A proline set between two histidines, in a loop with hydrophobic side chains nearby, was the most distinctive residue of the binding site on this MPN domain-containing protein from Bacillaceae. The starting design was a 75-residue minibinder that met the site with two helices and their connecting loop.

Target sequence: MKNDALNIPLSVYNEMVQHGLEELPYEACGILSGREKQVSTLWKLQNEKRARNSYFVSAQTVSAVLDEINGNGEKPIAIYHTHPTAKAAPSQIDIDCHPHSSIYMIIISYRQKIPVARCFFILEKSFRELLLKIE

Starting binder sequence: MESPEVRRLQALVDELERLRLHYGNSEVAVWFFSAKNPPDEEADRKMAYFRRKYDEVSVEEEAARRELAAARARQ

Predicted structure:
Amino acid sequence: MKNDALNIPLSVYNEMVQHGLEELPYEACGILSGREKQVSTLWKLQNEKRARNSYFVSAQTVSAVLDEINGNGEKPIAIYHTHPTAKAAPSQIDIDCHPHSSIYMIIISYRQKIPVARCFFILEKSFRELLLKIE
Amino acid sequence: MESPEVRRLQALVDELERLRLHYGNSEVAVWFFSAKNPPDEEADRKMAYFRRKYDEVSVEEEAARRELAAARARQ
């Protein structure tokens, strides 16, 4: 079975996890880009902390990152966000607010000592897990 | 200092504001994917859905803010 994994380099994985650690107790998020199911590049999104415990990213920031991804000949593959205290599973709001099925959702939980990252395919009101393969 | 009713209403307002911002951010994200990728039916449905949810929560938030103000005036 070779069709249900997202591949992420160890260095990118570590940077993603570290980003979430640095932002605690606030949520962090970002975009992973590359080609098909191979991640190459991490794009940290600026957390605007005006809404206390929620993450807000301006339209201009998202547009600029997407333009840069396209300019590098890559495509967005996944959006990640963190759960400082909840488990690594999509909440109902995560599912409802996911922008498009072509983009995977990665959730990193810091509920336990060792952070747990899981990857999901989100379609309408449902989700299924993909293997997050760290290389 | 503030009554249990005021604290409950403030928490409700805070939660509704958080939900409104989430739906607004989600609509923006779909908008950019539509503008940068070929348009598709999923993107159109999601933009309409997020706009509707944003509007629904905004109405609830405004009502909750009015009730909070009234409760504070009674305190």
């Amino acid at each position: 079975m070779k069709n249900d994994a997202l591949n992420i380099p160890l260095s990118v994985y570590n940077e993603m996890v570290q980003h979430g650690l640095e932002e605690l107790p606030y949520e962090a998020c970002g975009i992973l880009s590359g080609r098909e199911k191979q991640v190459s590049t991490l794009w940290k999104l600026q957390n605007e902390k005006r809404a206390r415990n929620s993450y807000f990213v301006s339209a201009q920031t998202v547009s600029a990152v997407l333009d840069e991804i396209n300019g590098n000949g890559e495509k967005p593959i996944a959006i990640y966000h963190t759960h400082p205290t909840a488990k690594a599973a999509p909440s109902q709001i995560d599912i409802d607010c996911h922008p498009h099925s072509s983009i995977y959702m990665i959730i990193i939980s810091y509920r336990q000592k060792i952070p747990v990252a899981r990857c999901f395919f989100i379609l309408e009101k449902s989700f299924r897990e993909l293997l997050l393969k760290i290389e | 200092m503030e009554s249990p009713e005021v604290r409950r209403l403030q928490a409700l307002v805070d939660e509704l504001e958080r939900l409104r911002l989430h739906y607004g951010n989600s609509e923006v994200a779909v908008w950019f994917f539509s503008a940068k990728n070929p348009p598709d039916e999923e993107a159109d449905r999601k933009m309409a859905y997020f706009r509707r949810k944003y509007d629904e929560v905004s109405v609830e938030e405004e009502a909750a803010r009015r009730e909070l103000a009234a409760a504070r005036a009674r305190q």

All structures were predicted, and the effect of each mutation was inferred from the modelled interface rather than measured. Each variant was built on and compared with the template, the best design up to that point. Mutated residues always belong to the binder.

## Variant 1: position 22

With asparagine in place of His22, the variant outperformed the starting design in silico and became the template. The histidine, in the first helix, had packed against target Ile93, whereas the smaller amide only grazed target Tyr55, Phe56, Ile93 and Cys97. These contacts did not explain the gain.

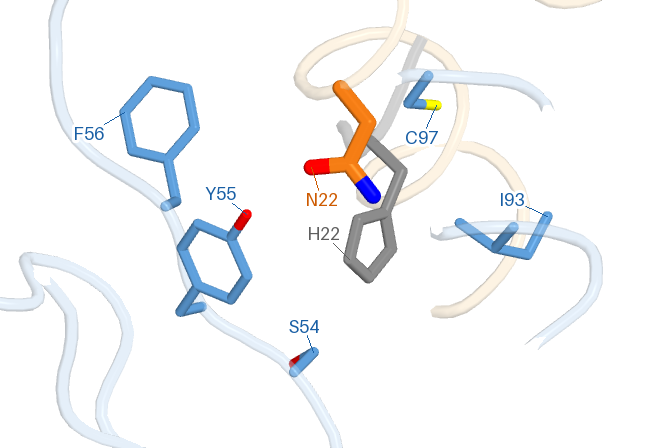
Asparagine (orange) in place of binder His22 (gray), with target Tyr55, Phe56, Ile93 and Cys97 in blue. Throughout, dashed lines are the polar contacts of just the one model drawn; only those that persist from model to model count as bonds in the text.

## Variant 2: position 21

Histidine in place of Leu21 made no appreciable difference in silico, and the template was kept. The leucine had rested on target Phe56, while the histidine lay against target Lys49. One packing contact may simply have offset the other.

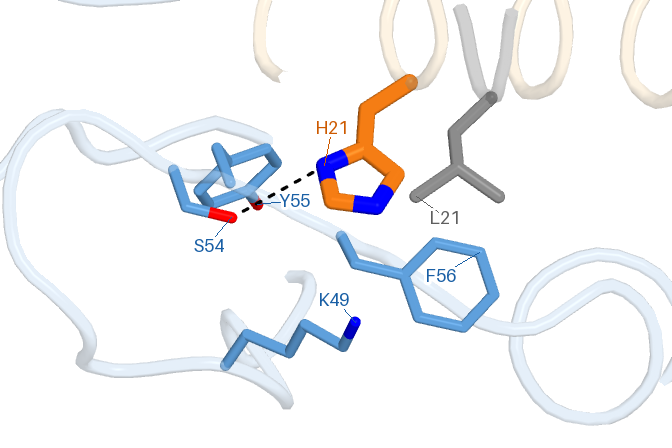
Histidine in place of binder Leu21, near target Lys49 and Phe56.

## Variant 3: positions 21, 32 and 49

Glutamate in place of both Leu21 and Phe32, with arginine in place of Tyr49, underperformed in silico and was discarded. Glu21 still touched target Phe56, and Arg49, in the second helix, gained a hydrogen bond to the backbone of target Asp96. Glu32 kept the phenylalanine's contacts with target Ser63 and Leu66 and hydrogen-bonded to the serine, but brought a negative charge close to target Asp67. Binder Phe33 also shifted from target Leu66, Pro76 and Ile79 toward His100. Charge repulsion and lost hydrophobic packing were plausible causes, though no mutation was tested alone.

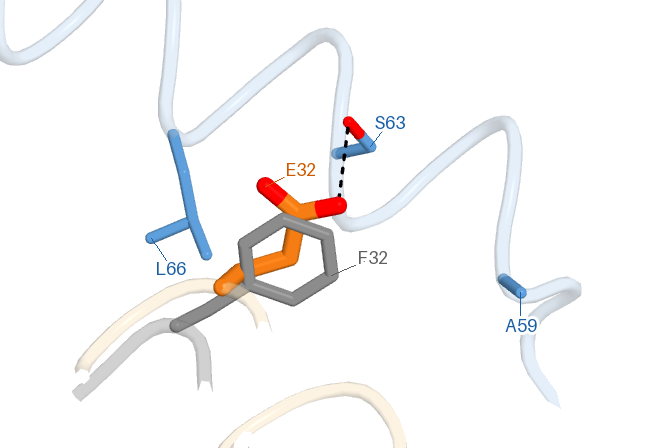
Glutamate in place of binder Phe32, with target Ala59, Ser63 and Leu66.

## Variant 4: positions 18 and 33

Phenylalanine in place of Arg18 and leucine in place of Phe33 together outperformed the template in silico, and both were carried forward. Position 18 packed on target Ser54 before and after. Phe33 had spanned target Leu66, Pro76, Ile79, Pro99 and Ile103, with a backbone hydrogen bond to Ser102; the leucine retained only Ile103. In the second helix, binder Phe50 moved from target Asp96 to Pro99, and binder Lys46 lost its packing on target His100. A smaller residue at 33 may have let the helices settle differently, but the credit could not be divided.

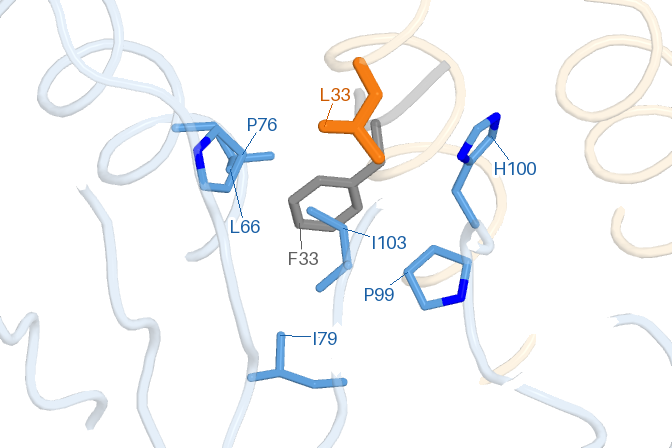
Leucine in place of binder Phe33, among target Leu66, Pro76, Ile79, Pro99 and Ile103.

## Variant 5: positions 21 and 28

The next variant, with methionine in place of Leu21 and isoleucine in place of Val28, matched the template in silico and was not adopted. Position 21 stayed on target Phe56 and position 28 on target Ala59, so these conservative hydrophobic exchanges reached nothing new.

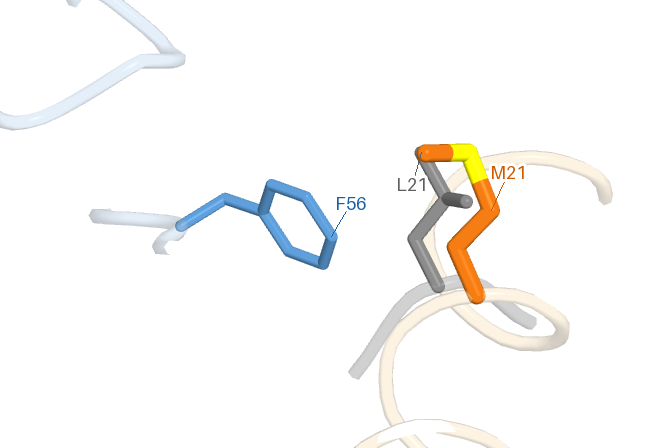
Methionine in place of binder Leu21, beside target Phe56.

## Variant 6: position 29

Isoleucine in place of Ala29 outperformed the template in silico and was retained. The alanine had touched only target Pro99. The isoleucine kept that contact and extended to Ala59 and Val62 on the neighbouring target helix, probably filling a hydrophobic space that a methyl group had left open.

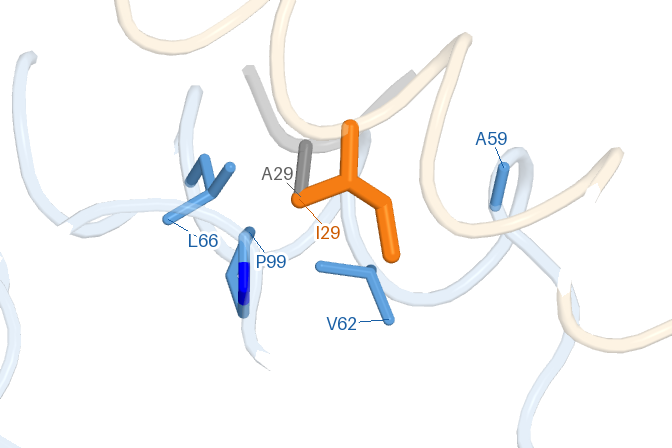
Isoleucine in place of binder Ala29, with target Ala59, Val62, Leu66 and Pro99.

## Variant 7: positions 18 and 33

With arginine restored in place of Phe18 and valine in place of Leu33, the design outperformed the template in silico and replaced it. Phe18 had packed on target Lys49 and Ser54, while the arginine only brushed target Glu27 and Tyr55. Leu33, by then touching target Leu66, Pro99 and Ile103, gave way to a valine against His100 and Ile103.

Along the first helix, binder Glu17 gained a salt bridge to target Lys49, binder Ser26 reached target Pro99, and binder Asn25 traded packing on target Phe56, Ser58 and Ala59 for Val62. This suggested a reseating of the helix, although neither mutation was isolated.

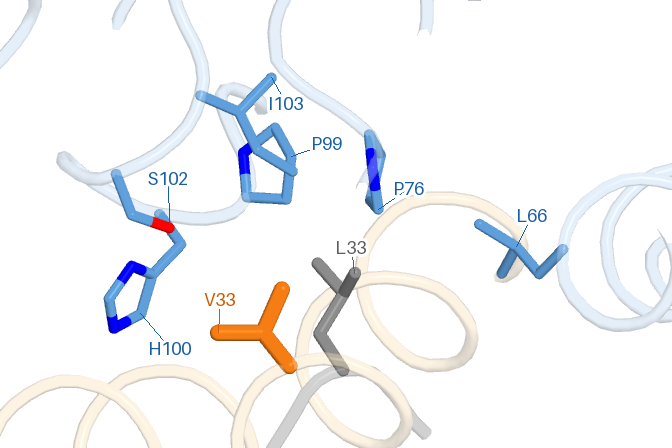
Valine in place of binder Leu33, with target Leu66, Pro99, His100 and Ile103.

## Variant 8: positions 21, 22 and 26

Histidine in place of Leu21, glutamine in place of Asn22 and alanine in place of Ser26 jointly outperformed the template in silico, and all three were kept. Positions 21 and 22 remained on target Phe56 and Cys97, respectively, and binder Arg18 came to rest on target Tyr55. Ala26 preserved the packing on target Pro99 but gave up the serine's hydrogen bond to the Cys97 backbone. Alanine favors helices and suits a nonpolar neighbour, which may have compensated. His21 alone had been neutral on an earlier template, but the source of this gain remained unresolved.

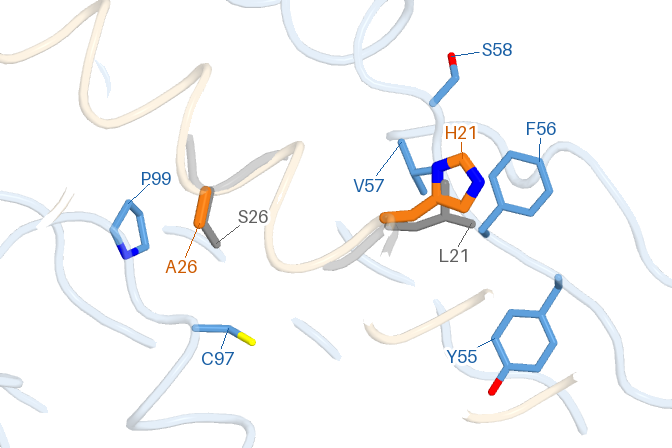
Histidine and alanine in place of binder Leu21 and Ser26, with target Phe56, Cys97 and Pro99.

## Variant 9: position 42

Leucine in place of Glu42 underperformed in silico and was dropped. The glutamate, early in the second helix, had packed on target His100 and Ser101 and hydrogen-bonded to both the side chain and backbone of the serine. Leucine, whose side chain cannot form such bonds, lay against target Glu124 instead. Binder Val30 and Asp40 also lost their packing on target His100, suggesting that Glu42 helped hold this region against the target loop.

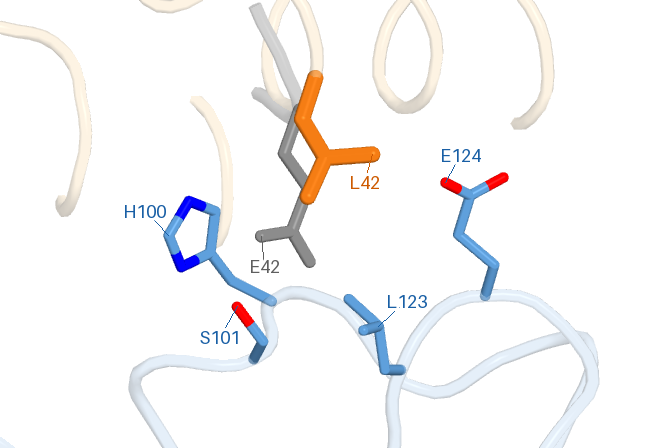
Leucine in place of binder Glu42, with target His100, Ser101, Leu123 and Glu124.

## Variant 10: positions 40 and 42

Arginine in place of Asp40, combined with methionine in place of Glu42, underperformed by a wide margin in silico and was rejected. Asp40, in the binder's loop, had hydrogen-bonded to target His100, next to the bonds from Glu42 to target Ser101. Neither replacement made a stable contact. Binder Arg45 lost its salt bridge to target Glu124, and binder Glu17 and Val30 came off target Phe56 and His100, respectively. Removing both carboxylates apparently released this end of the interface.

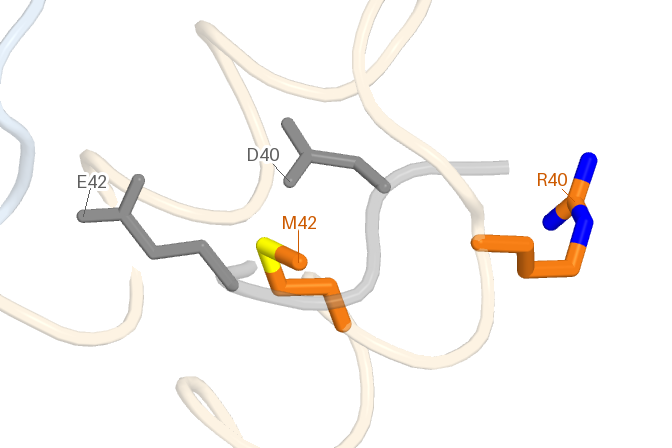
Arginine and methionine in place of binder Asp40 and Glu42, with the old binder laid onto the new pose and no target residue near enough to draw.

## Variant 11: positions 26, 30 and 40

A variant carrying tyrosine in place of Ala26, leucine in place of Val30 and serine in place of Asp40 severely underperformed in silico and was set aside. No reliable binding pose was predicted, so new contacts could not be assigned. In the template, Ala26 and Val30 sat against target Pro99, and Val30 and Asp40 against target His100. Larger side chains may have crowded the proline while the serine weakened the hold on the histidine.

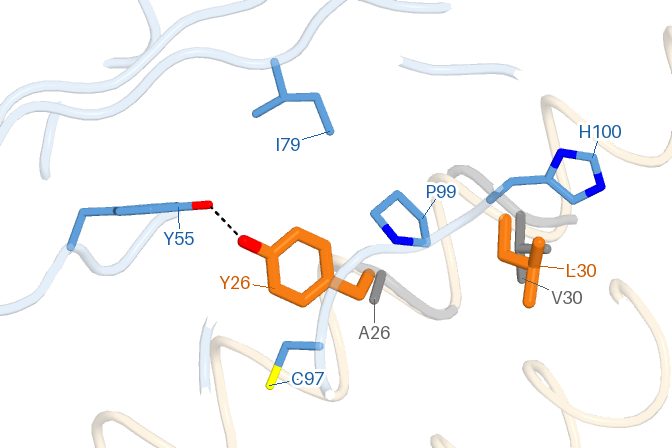
Tyrosine and leucine in place of binder Ala26 and Val30, with target Cys97, Pro99 and His100.

## Variant 12: position 32

Tyrosine in place of Phe32 performed on a par with the template in silico and was not carried forward. The phenylalanine had packed on target Leu66, Asn70 and Pro76, and the tyrosine kept only Leu66. An uncharged ring on that leucine appeared sufficient.

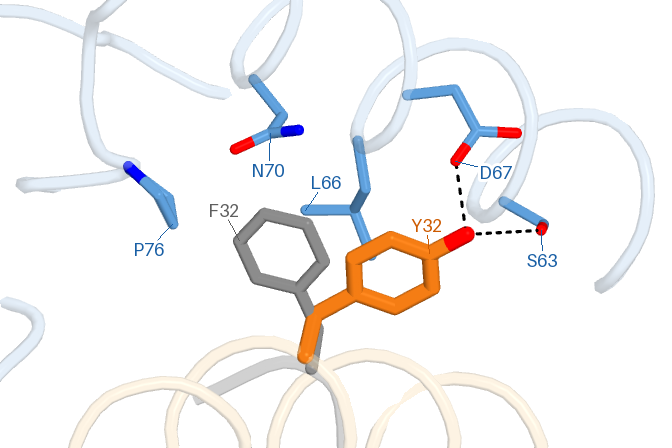
Tyrosine in place of binder Phe32, with target Leu66, Asp67, Asn70 and Pro76.

## Variant 13: positions 17 and 49

Isoleucine in place of Glu17 and histidine in place of Tyr49 left performance in silico essentially unchanged, so the template stood. Glu17 had hydrogen-bonded to target Ser54 and packed on Phe56, both of which the isoleucine merely skimmed. His49 hydrogen-bonded to the side chain and backbone of target Asp96, which the tyrosine had hardly reached. Binder Tyr23 also engaged that aspartate, while binder Gln22 left target Cys97. Gains and losses may have cancelled.

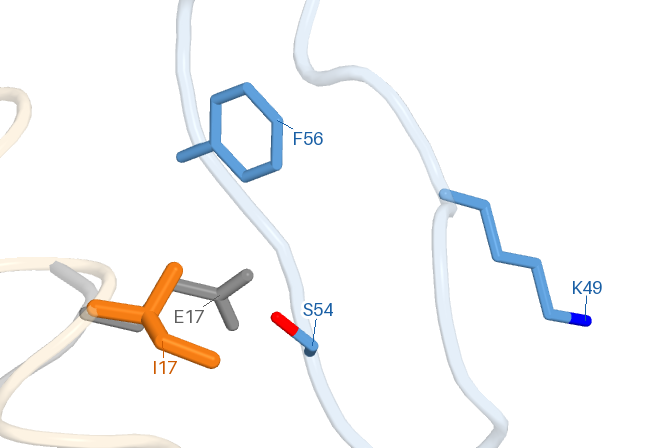
Isoleucine in place of binder Glu17, with target Lys49, Ser54 and Phe56.

## Variant 14: position 29

With leucine in place of Ile29, the variant underperformed in silico, and isoleucine was kept. The leucine retained the template's contacts with target Val62, Ile79 and Pro99 and added Leu66. However, binder Arg18 lost target Tyr55 and binder Val30 lost target His100. Because the two side chains are isomers, shape was the likely cause: branching farther from the backbone may have nudged the helix out of position.

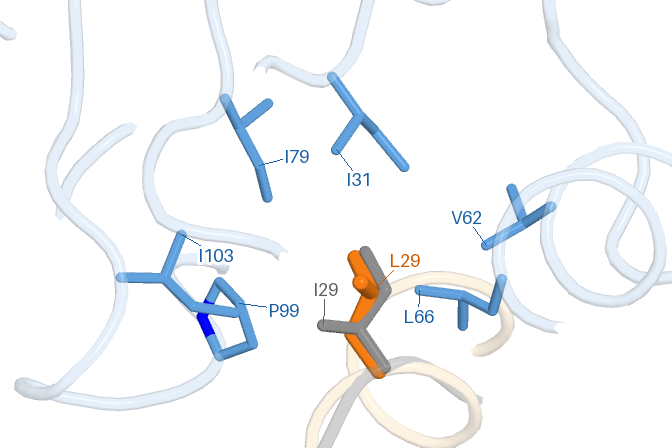
Leucine in place of binder Ile29, among target Val62, Leu66, Ile79 and Pro99.

## Variant 15: positions 21, 25 and 42

Phenylalanine in place of His21, valine in place of Asn25 and leucine in place of Glu42 gave a variant that greatly underperformed in silico and was not retained. Phe21 extended from target Phe56 to Val57 and Ser58. Val25 still packed on target Val62 but lacked the asparagine's hydrogen bonds to the backbone of Val57 and Ala59. Leu42 again forfeited the bonds to target Ser101, and binder Val30 and Asp40 lost their packing on target His100. The drop exceeded that for Leu42 alone, possibly because a second polar anchor had gone at position 25.

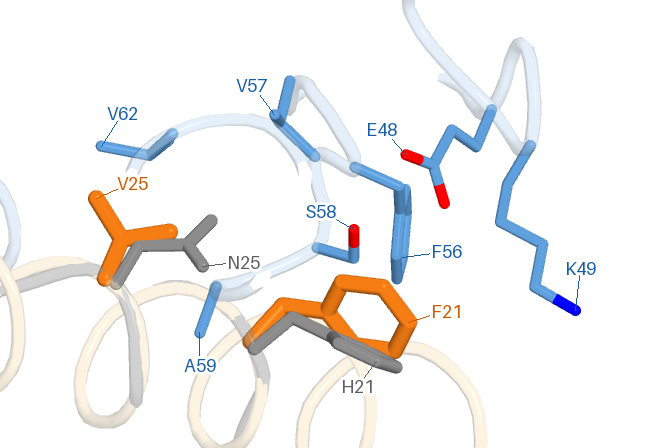
Phenylalanine and valine in place of binder His21 and Asn25, with target Phe56, Val57, Ser58, Ala59 and Val62.

## Variant 16: positions 40 and 42

Leucine in place of Asp40 with tyrosine in place of Glu42 underperformed heavily in silico, and the template was kept. Leu40 had no lasting target contact. Tyr42 packed on target His100, but the hydrogen bonds to His100 and Ser101 were gone. Binder Val30 and Lys46 also lost their packing on target His100 and Pro99, respectively. Bulk seemed a poor substitute for the two carboxylates.

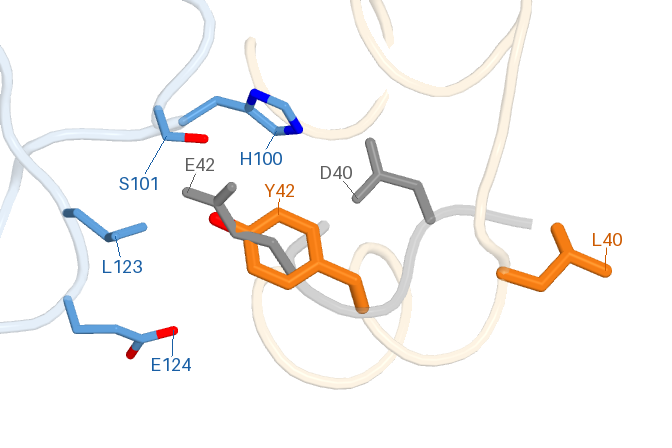
Leucine and tyrosine in place of binder Asp40 and Glu42, with target His100, Ser101, Leu123 and Glu124.

## The best design and the target's preferences

Variant 8 was the best overall. It far outperformed the starting design in silico, with a confidently predicted interface, and differed from it at His21, Gln22, Ala26, Ile29 and Val33.

Final binder sequence: MESPEVRRLQALVDELERLRHQYGNAEVIVWFVSAKNPPDEEADRKMAYFRRKYDEVSVEEEAARRELAAARARQ

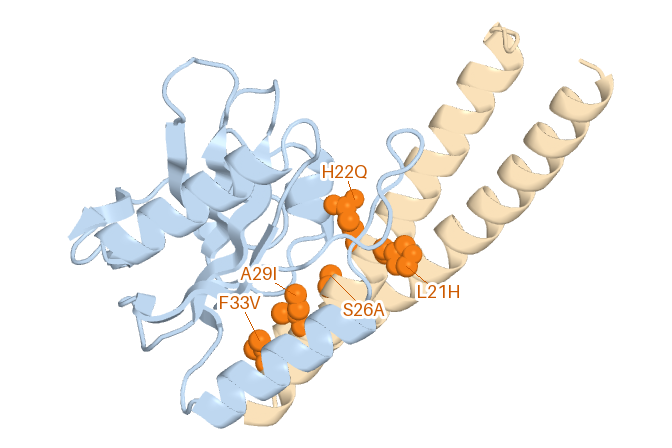
The final complex, with the target in pale blue, the binder in pale orange and side chains that differ from the start as orange spheres.

The predictions favored a closely fitted hydrophobic centre around target Pro99. Isoleucine at binder position 29, against target Val62, Ile79 and Pro99, did better than alanine or leucine. Small side chains at 26, 30 and 33 accompanied it, although their individual roles were not isolated. Either phenylalanine or tyrosine at 32 served to cover target Leu66, and position 21, beside target Phe56, tolerated leucine, methionine or histidine.

Around this centre, the predictions favored polar anchors. The clearest was binder Glu42, bonded to target Ser101. Evidence for binder Asp40 on target His100, and for binder Asn25 on the backbone of target Val57 and Ala59, came only from combined mutations. The changes to avoid, on these predictions, were hydrophobic replacement of the anchors and, less certainly, added bulk at 26 and 30 or a negative charge at 32 near target Asp67.